The target is pyridoxamine 5'-phosphate oxidase from a Gammaproteobacteria bacterium.

Target sequence: MTALNQQEKETFLSELHVGVLSVPQDGRGPLTAPIWYCYAPGESLRIMIGRDSRKAGLLEVGTRVSLCAQNEEPPYSYVTAEGPVESVRPGTDEDILELATRYLGEEDGKAYAESMPTGASLTVTIRPETWLAVDYSRR

Starting binder, the initial baseline: MNFETFFEIALRQVDDPEVARQMRENRPEFERLFDRYIREADDDGEDFDFHVLFRIFVEAARRMQ

The predicted pose of the binder on its target:
Amino acid sequence: MTALNQQEKETFLSELHVGVLSVPQDGRGPLTAPIWYCYAPGESLRIMIGRDSRKAGLLEVGTRVSLCAQNEEPPYSYVTAEGPVESVRPGTDEDILELATRYLGEEDGKAYAESMPTGASLTVTIRPETWLAVDYSRR
Amino acid sequence: MNFETFFEIALRQVDDPEVARQMRENRPEFERLFDRYIREADDDGEDFDFHVLFRIFVEAARRMQ
């Protein structure tokens, strides 16, 4: 079984997947939820969350999180990137449009972004430090 | 996001024409599903999740066949 190298892990994460975010909670299992994300190799992960969400109450600079992306059809693979929250800032209309276009396409992404209230979101960046990958197609 | 906007996007995102037909023919049921989803998400402090609600709509439409 040939392990994925770092470039292959980063390329996989940059492809279109709905991620699963895991956020630590004191005295409880992690808060785990599907999430849209943007990622380019060598850069930070970027997600958007509601300003008043449970996730917003748990995420601050330095919080370590994991994001898992997987193939949803055979042959299966997954990649998890783990690292600290790097920044939390007000979400911009451009942030929303980029994310929605990635997942819904240009027309529907624009409709989605136009429907979102101004100022309702935060943009969170996460610096990937530790990677786990399994690629069953190499077995 | 309001129901009208979500419903129009969902109709365009559906690949299966029979699912789309069921959604159109049963719009009031889908509006009740939307309202329930929003209420429950607000009660739990959860973000609006397009994919979750979309899958709920597709599953409901398939059951109407």

All structures are computed, and the effect of each replacement is inferred from how a prediction rates the interface, not from measurement.

The first variant combines Met1Leu and Asp49Trp in the binder and is predicted to destabilize the complex. Met1 lies against target Tyr112 and Ser115, whereas leucine keeps only Tyr112. In a binder loop, Asp49 just grazes target Pro34, while tryptophan rests on both Pro34 and Val18. The added contact brings no net benefit, and either replacement could be responsible.

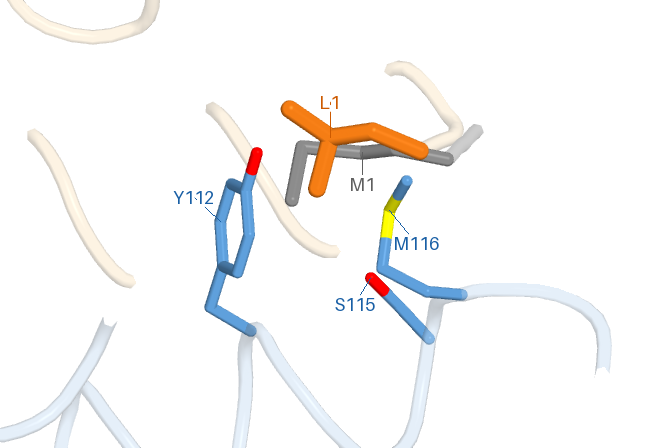
Met1Leu, with the old side chain in gray, the new one in orange, and target Tyr112, Ser115 and Met116 in blue. Each close-up shows one of several predicted models, with close polar atoms joined by dashes; the discussion ignores those that don't recur across predictions.

Ile9Arg with Phe50Pro is predicted to destabilize the complex severely. In the baseline, Ile9 of binder helix 1 sits against target Asp108, Ala111 and Tyr112, and Phe50 of helix 3 against target Trp36, Leu104 and Tyr112. The variant cannot be placed reliably on the target. Putting a charge into this largely nonpolar patch and removing an aromatic ring are both plausible causes.

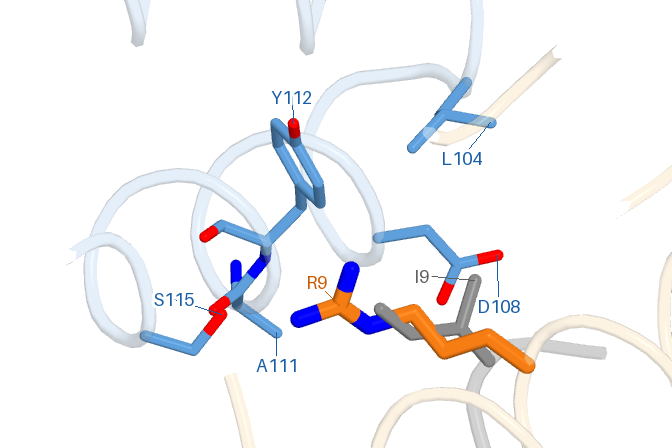
Ile9Arg beside target Leu104, Asp108, Ala111, Tyr112 and Ser115.

Together, Asp47Glu and His51Asn are predicted to destabilize the complex. The binder's loop residue Asp47 touches target Ile49, hydrogen bonds to the Gly50 backbone and forms a salt bridge with Lys55. Glutamate preserves these interactions and also leans on target Gly50 and Ser53. Asn51 stays against target Val18 and Trp36 but lacks the histidine's hydrogen bond to Trp36, and binder Phe48 comes off target Tyr112.

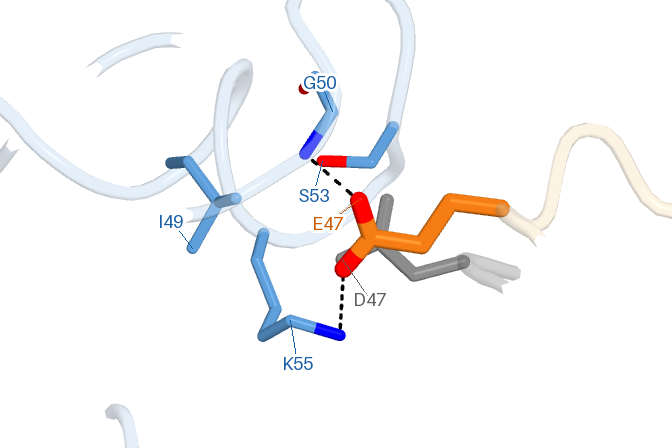
Asp47Glu with target Ile49, Gly50, Ser53 and Lys55.

Asp47Glu alone is also predicted to destabilize the complex. Its hydrogen bond and salt bridge survive, but binder Thr5 leaves target Ser115, binder Phe48 leaves target Tyr112, and binder His51 loses its hydrogen bond to target Trp36. The extra methylene may hold the local partners only by shifting the rest of the binder.

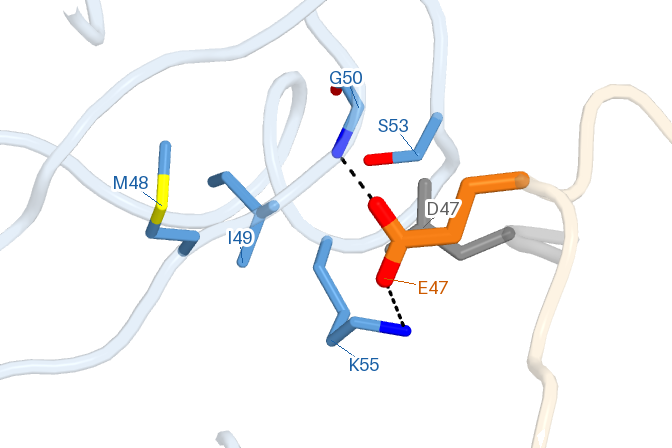
Asp47Glu among target Met48, Ile49, Gly50, Ser53 and Lys55.

For Asp47Gln, the prediction is a less stable complex. The neutral amide still bonds to the target Gly50 backbone but gives up the salt bridge to Lys55. Binder Phe48 and His51 also part from target Tyr112 and Trp36, respectively. Since glutamate keeps the charge and still falls short, aspartate's shorter reach probably matters.

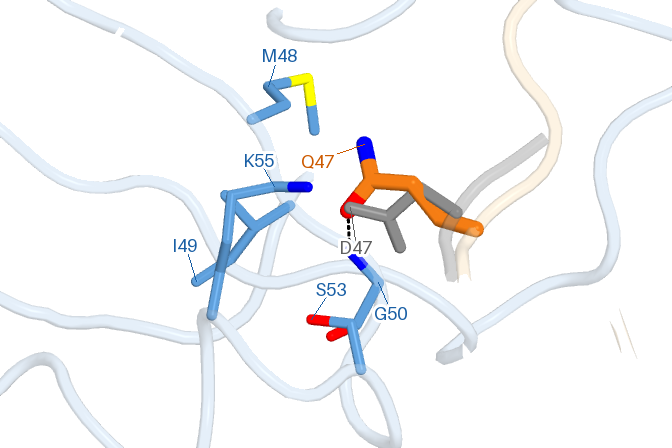
Asp47Gln near target Ile49, Gly50, Ser53 and Lys55.

A variant carrying Arg12Met and Phe50Lys is predicted to destabilize the complex greatly, leaving no dependable binding arrangement. Methionine cannot reproduce the salt bridge from Arg12, in helix 1, to target Asp108, and lysine brings a charge to the hydrophobic site Phe50 occupies. The two effects cannot be separated here.

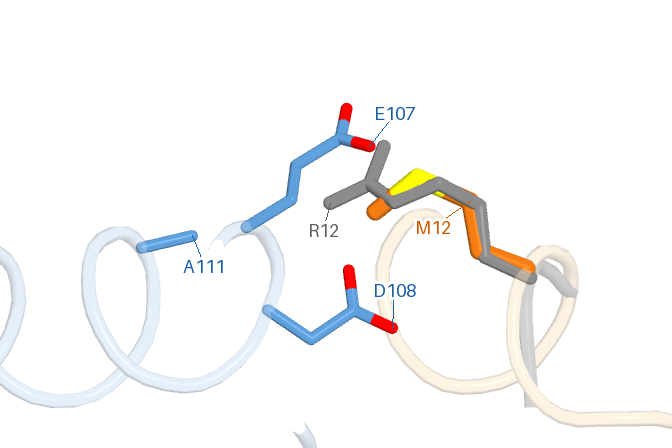
Arg12Met, laid onto the baseline's pose, with target Glu107, Asp108 and Ala111.

Thr5Phe, in helix 1, is predicted to be strongly destabilizing. Both side chains contact target Ser115, but in the variant binder His51 loses its packing and hydrogen bond with target Trp36. The large ring may tilt the binder, although the contacts alone do not explain so large a penalty.

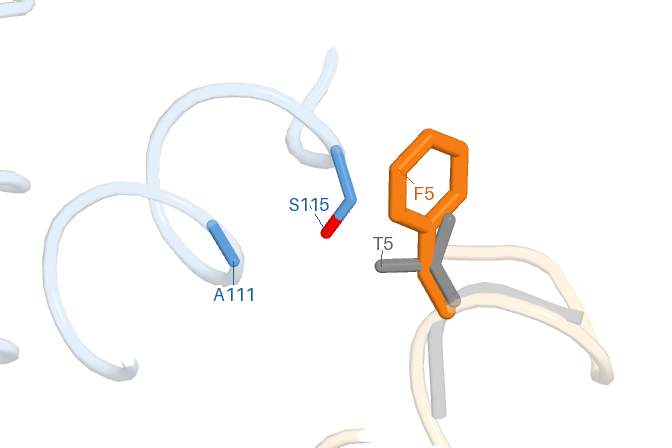
Thr5Phe next to target Ala111 and Ser115.

Pairing Asp44Thr with Asp47Glu is predicted to destabilize the complex. Asp44, in helix 2, brushes target Arg54, while threonine has no lasting partner. Glu47 retains the polar links to target Gly50 and Lys55 but no longer rests on Ile49, and binder Phe48 and His51 separate from target Tyr112 and Trp36. The outcome resembles that of Asp47Glu alone.

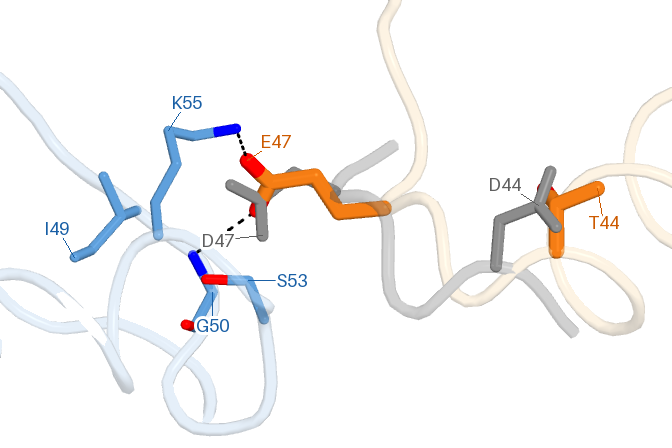
Asp47Glu and Asp44Thr with target Ile49, Gly50, Ser53 and Lys55.

With Arg12Lys, the complex is predicted to lose stability. Lysine still lies against target Asp108 and pairs with its charge, and it adds a salt bridge to target Glu107, so the contacts do not account for the result. Arginine's flat guanidinium group may simply fit the Asp108 carboxylate better.

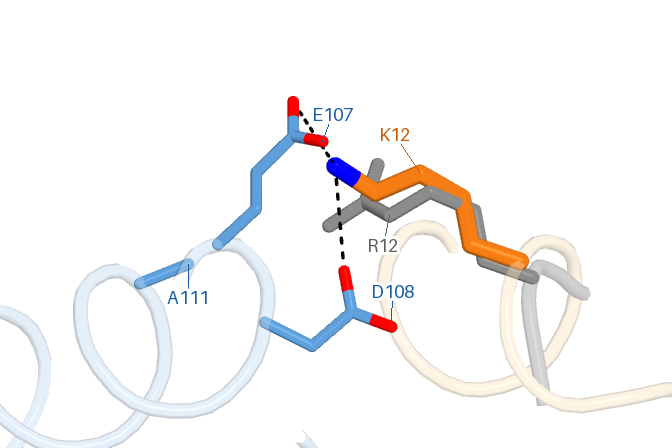
Arg12Lys near target Glu107, Asp108 and Ala111.

Glu46Asp is predicted to leave stability about unchanged and is not carried forward. The shorter loop side chain trades a salt bridge with target Arg54 for a glancing contact, which suggests that this ion pair contributes little.

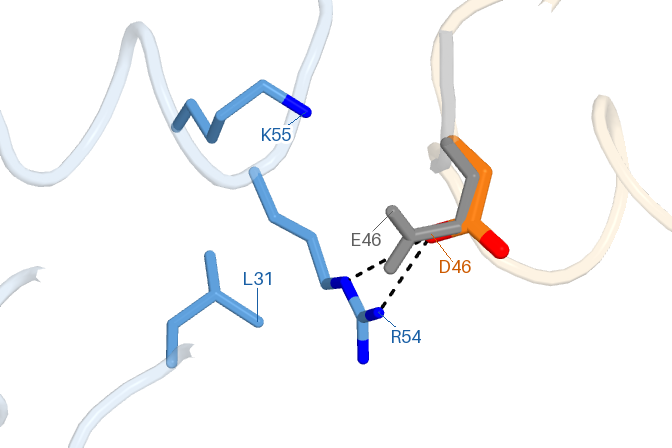
Glu46Asp with target Leu31, Arg54 and Lys55.

Asp49Gln is predicted to stabilize the complex and becomes the baseline. Glutamine settles against target Pro34, which aspartate hardly reaches, even as binder Phe48 and His51 give up their contacts with target Tyr112 and Trp36. A neutral residue may be easier to accommodate beside the nonpolar proline. The earlier Trp49 is neutral too, but is much bulkier and comes with Met1Leu.

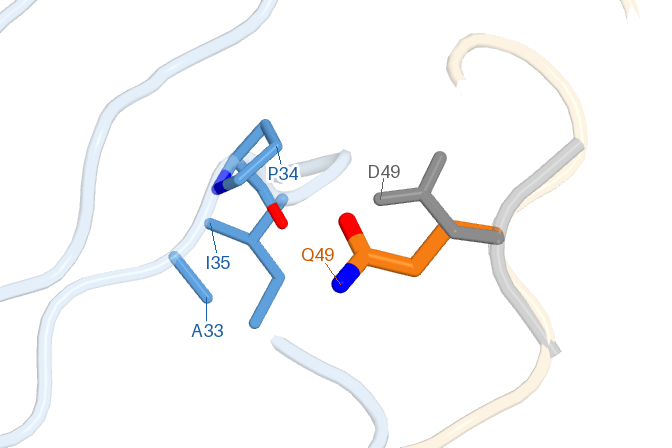
Asp49Gln beside target Ala33, Pro34 and Ile35.

Gln49Ser together with Ile56Gln is predicted to stabilize the complex further, and both replacements enter the baseline. Serine drops the contact with target Pro34, and position 56, in helix 3, has no persistent target partner before or after. The contacts leave the gain unexplained, and neither replacement can be credited alone. Packing by position 49 appears dispensable.

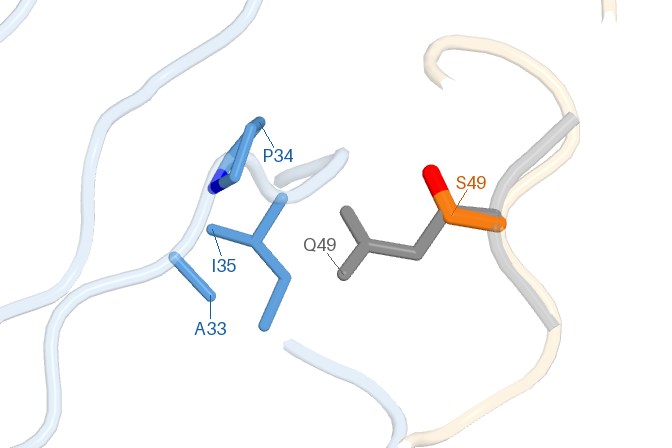
Gln49Ser beside target Ala33, Pro34 and Ile35.

Asp44Ala makes essentially no difference to predicted stability, so the baseline stands. Both residues only skim target Arg54. Binder Val52 gains packing against target Pro34, with no evident benefit.

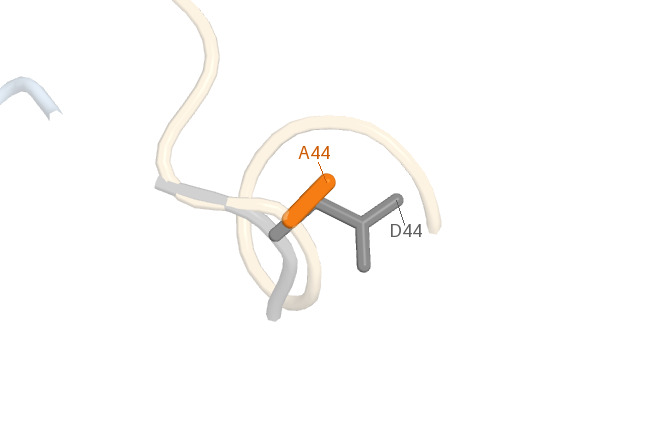
Asp44Ala, with no target residue close enough to be drawn.

The combination of Gln13Lys and Phe50Gln is predicted to destabilize the complex sharply, and the binder's position becomes uncertain. Gln13, in helix 1, lies against target Leu104 and hydrogen bonds to its backbone and to Asp108, an arrangement lysine may be unable to copy. Gln50 puts a polar amide in place of the aromatic ring. As in the earlier Phe50 variants, a second replacement clouds the cause.

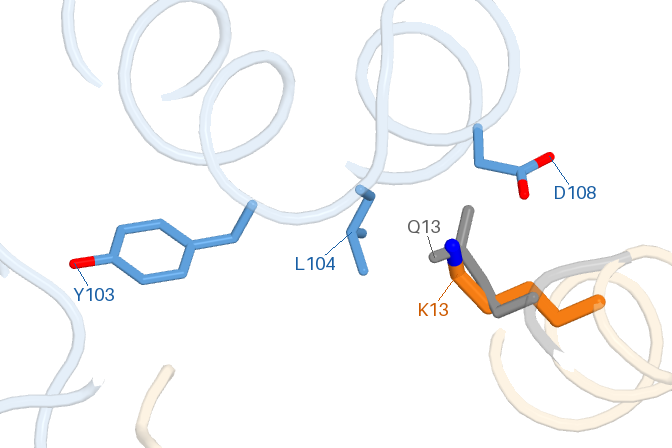
Gln13Lys with target Tyr103, Leu104 and Asp108.

Val52Tyr, in helix 3, is predicted to destabilize the complex. Valine sits at the edge of contact with target Pro34, and tyrosine finds no consistent partner. So small a contact change offers little explanation, though the ring may be awkward to accommodate.

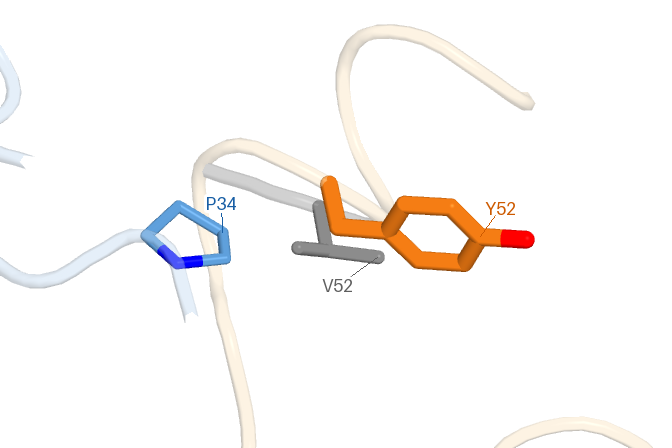
Val52Tyr near target Pro34.

Asp42Lys is predicted to be roughly neutral and is not kept. Neither side chain engages the target from this helix 2 position, which probably explains why reversing the charge is tolerated.

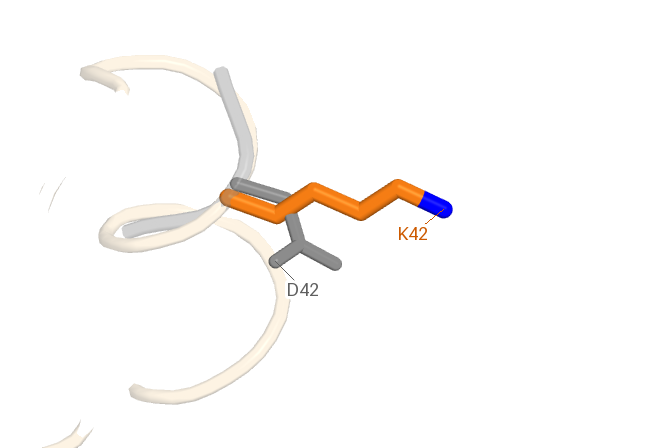
Asp42Lys, with no target residue near enough to show.

Introducing Phe48Tyr and Arg55Trp is predicted to destabilize the complex. In the baseline, binder Phe48 and Arg55 lightly touch target Tyr112 and Glu72, respectively, and neither new residue holds a contact. Binder Asp47 gains packing against target Lys55, while binder Met1 loses target Ser115. Removing a positive charge near Glu72 could contribute, as could the added hydroxyl.

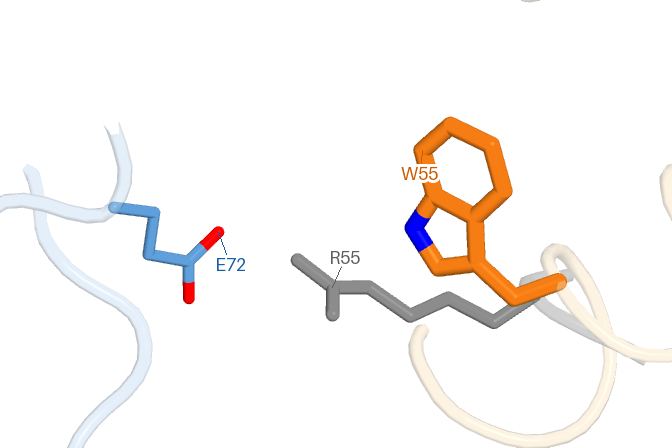
Arg55Trp near target Glu72.

Arg12Ile is predicted to destabilize the complex drastically, and no trustworthy placement remains. The short, branched hydrocarbon cannot replace arginine's salt bridge with target Asp108. This single replacement, set beside the milder penalty for lysine, suggests that positive charge is central here and that arginine presents it best.

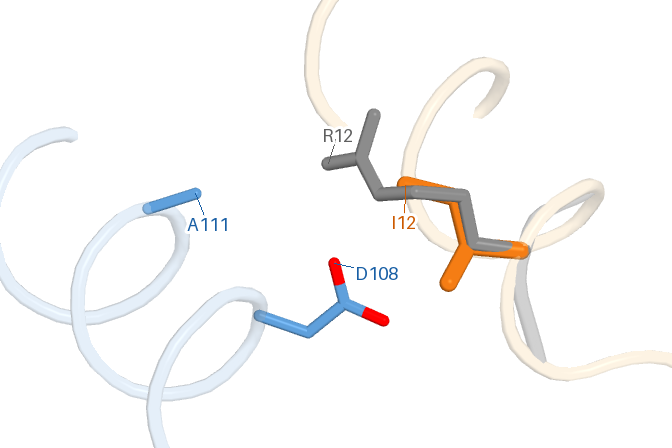
Arg12Ile, laid onto the baseline's pose, with target Asp108 and Ala111.

Arg36Asp with Asp44Ala is predicted neither to stabilize nor to destabilize the complex appreciably, and the baseline is retained. Both lie in helix 2, where position 36 stays out of regular contact with the target and position 44 remains on the fringe of target Arg54.

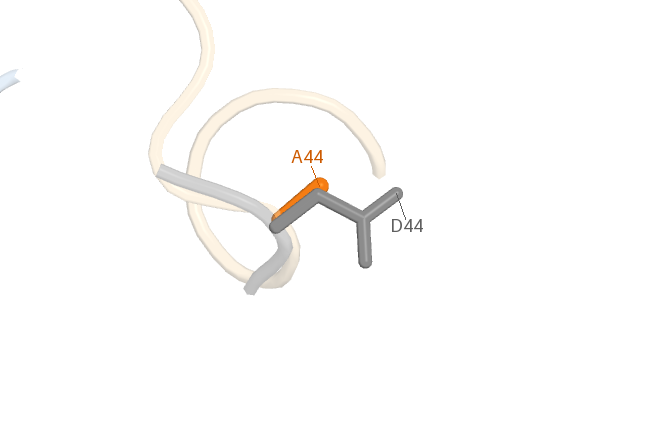
Asp44Ala, with no target residue within drawing range.

The best design differs from the start by Asp49Ser and Ile56Gln, and is predicted to form a far more stable complex, with a confidently modelled interface.

Final binder: MNFETFFEIALRQVDDPEVARQMRENRPEFERLFDRYIREADDDGEDFSFHVLFRQFVEAARRMQ

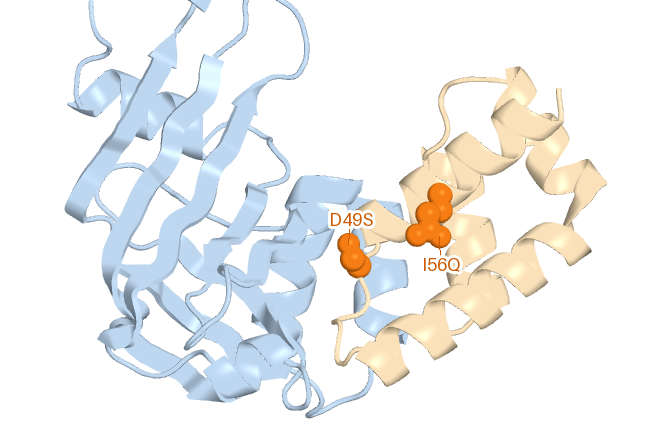
The whole final complex, with the target in pale blue, the binder in pale orange, and the changed side chains Ser49 and Gln56 as orange spheres.

The predictions favor a binder whose helix 1 follows the target from Leu104 to Ser115. Binder Met1 and Ile9 supply nonpolar contact with target Tyr112, position 5 does better with small threonine than with phenylalanine, and Arg12 and Gln13 converge on target Asp108 through a salt bridge and hydrogen bonding. On helix 3, aromatic Phe50 covers target Trp36, Leu104 and Tyr112, and His51 lies against target Val18 and Pro34. Among these binder positions, only 5 and 12 are tested alone, so the case for the others rests on contacts and paired replacements.

In the binder loop, Gly45 bonds backbone to backbone with target Arg54, and the predictions prefer short, acidic Asp47 for target Gly50 and Lys55. They also favor a neutral residue of modest size at binder position 49, either glutamine or, alongside Gln56, serine. Binder positions 36, 42, 44 and 46 tolerate the replacements tried. The predictions argue against lengthening Asp47, replacing Arg12, adding aromatic bulk at 5 or 52 and, less directly, putting polar or charged groups at 9 or 50.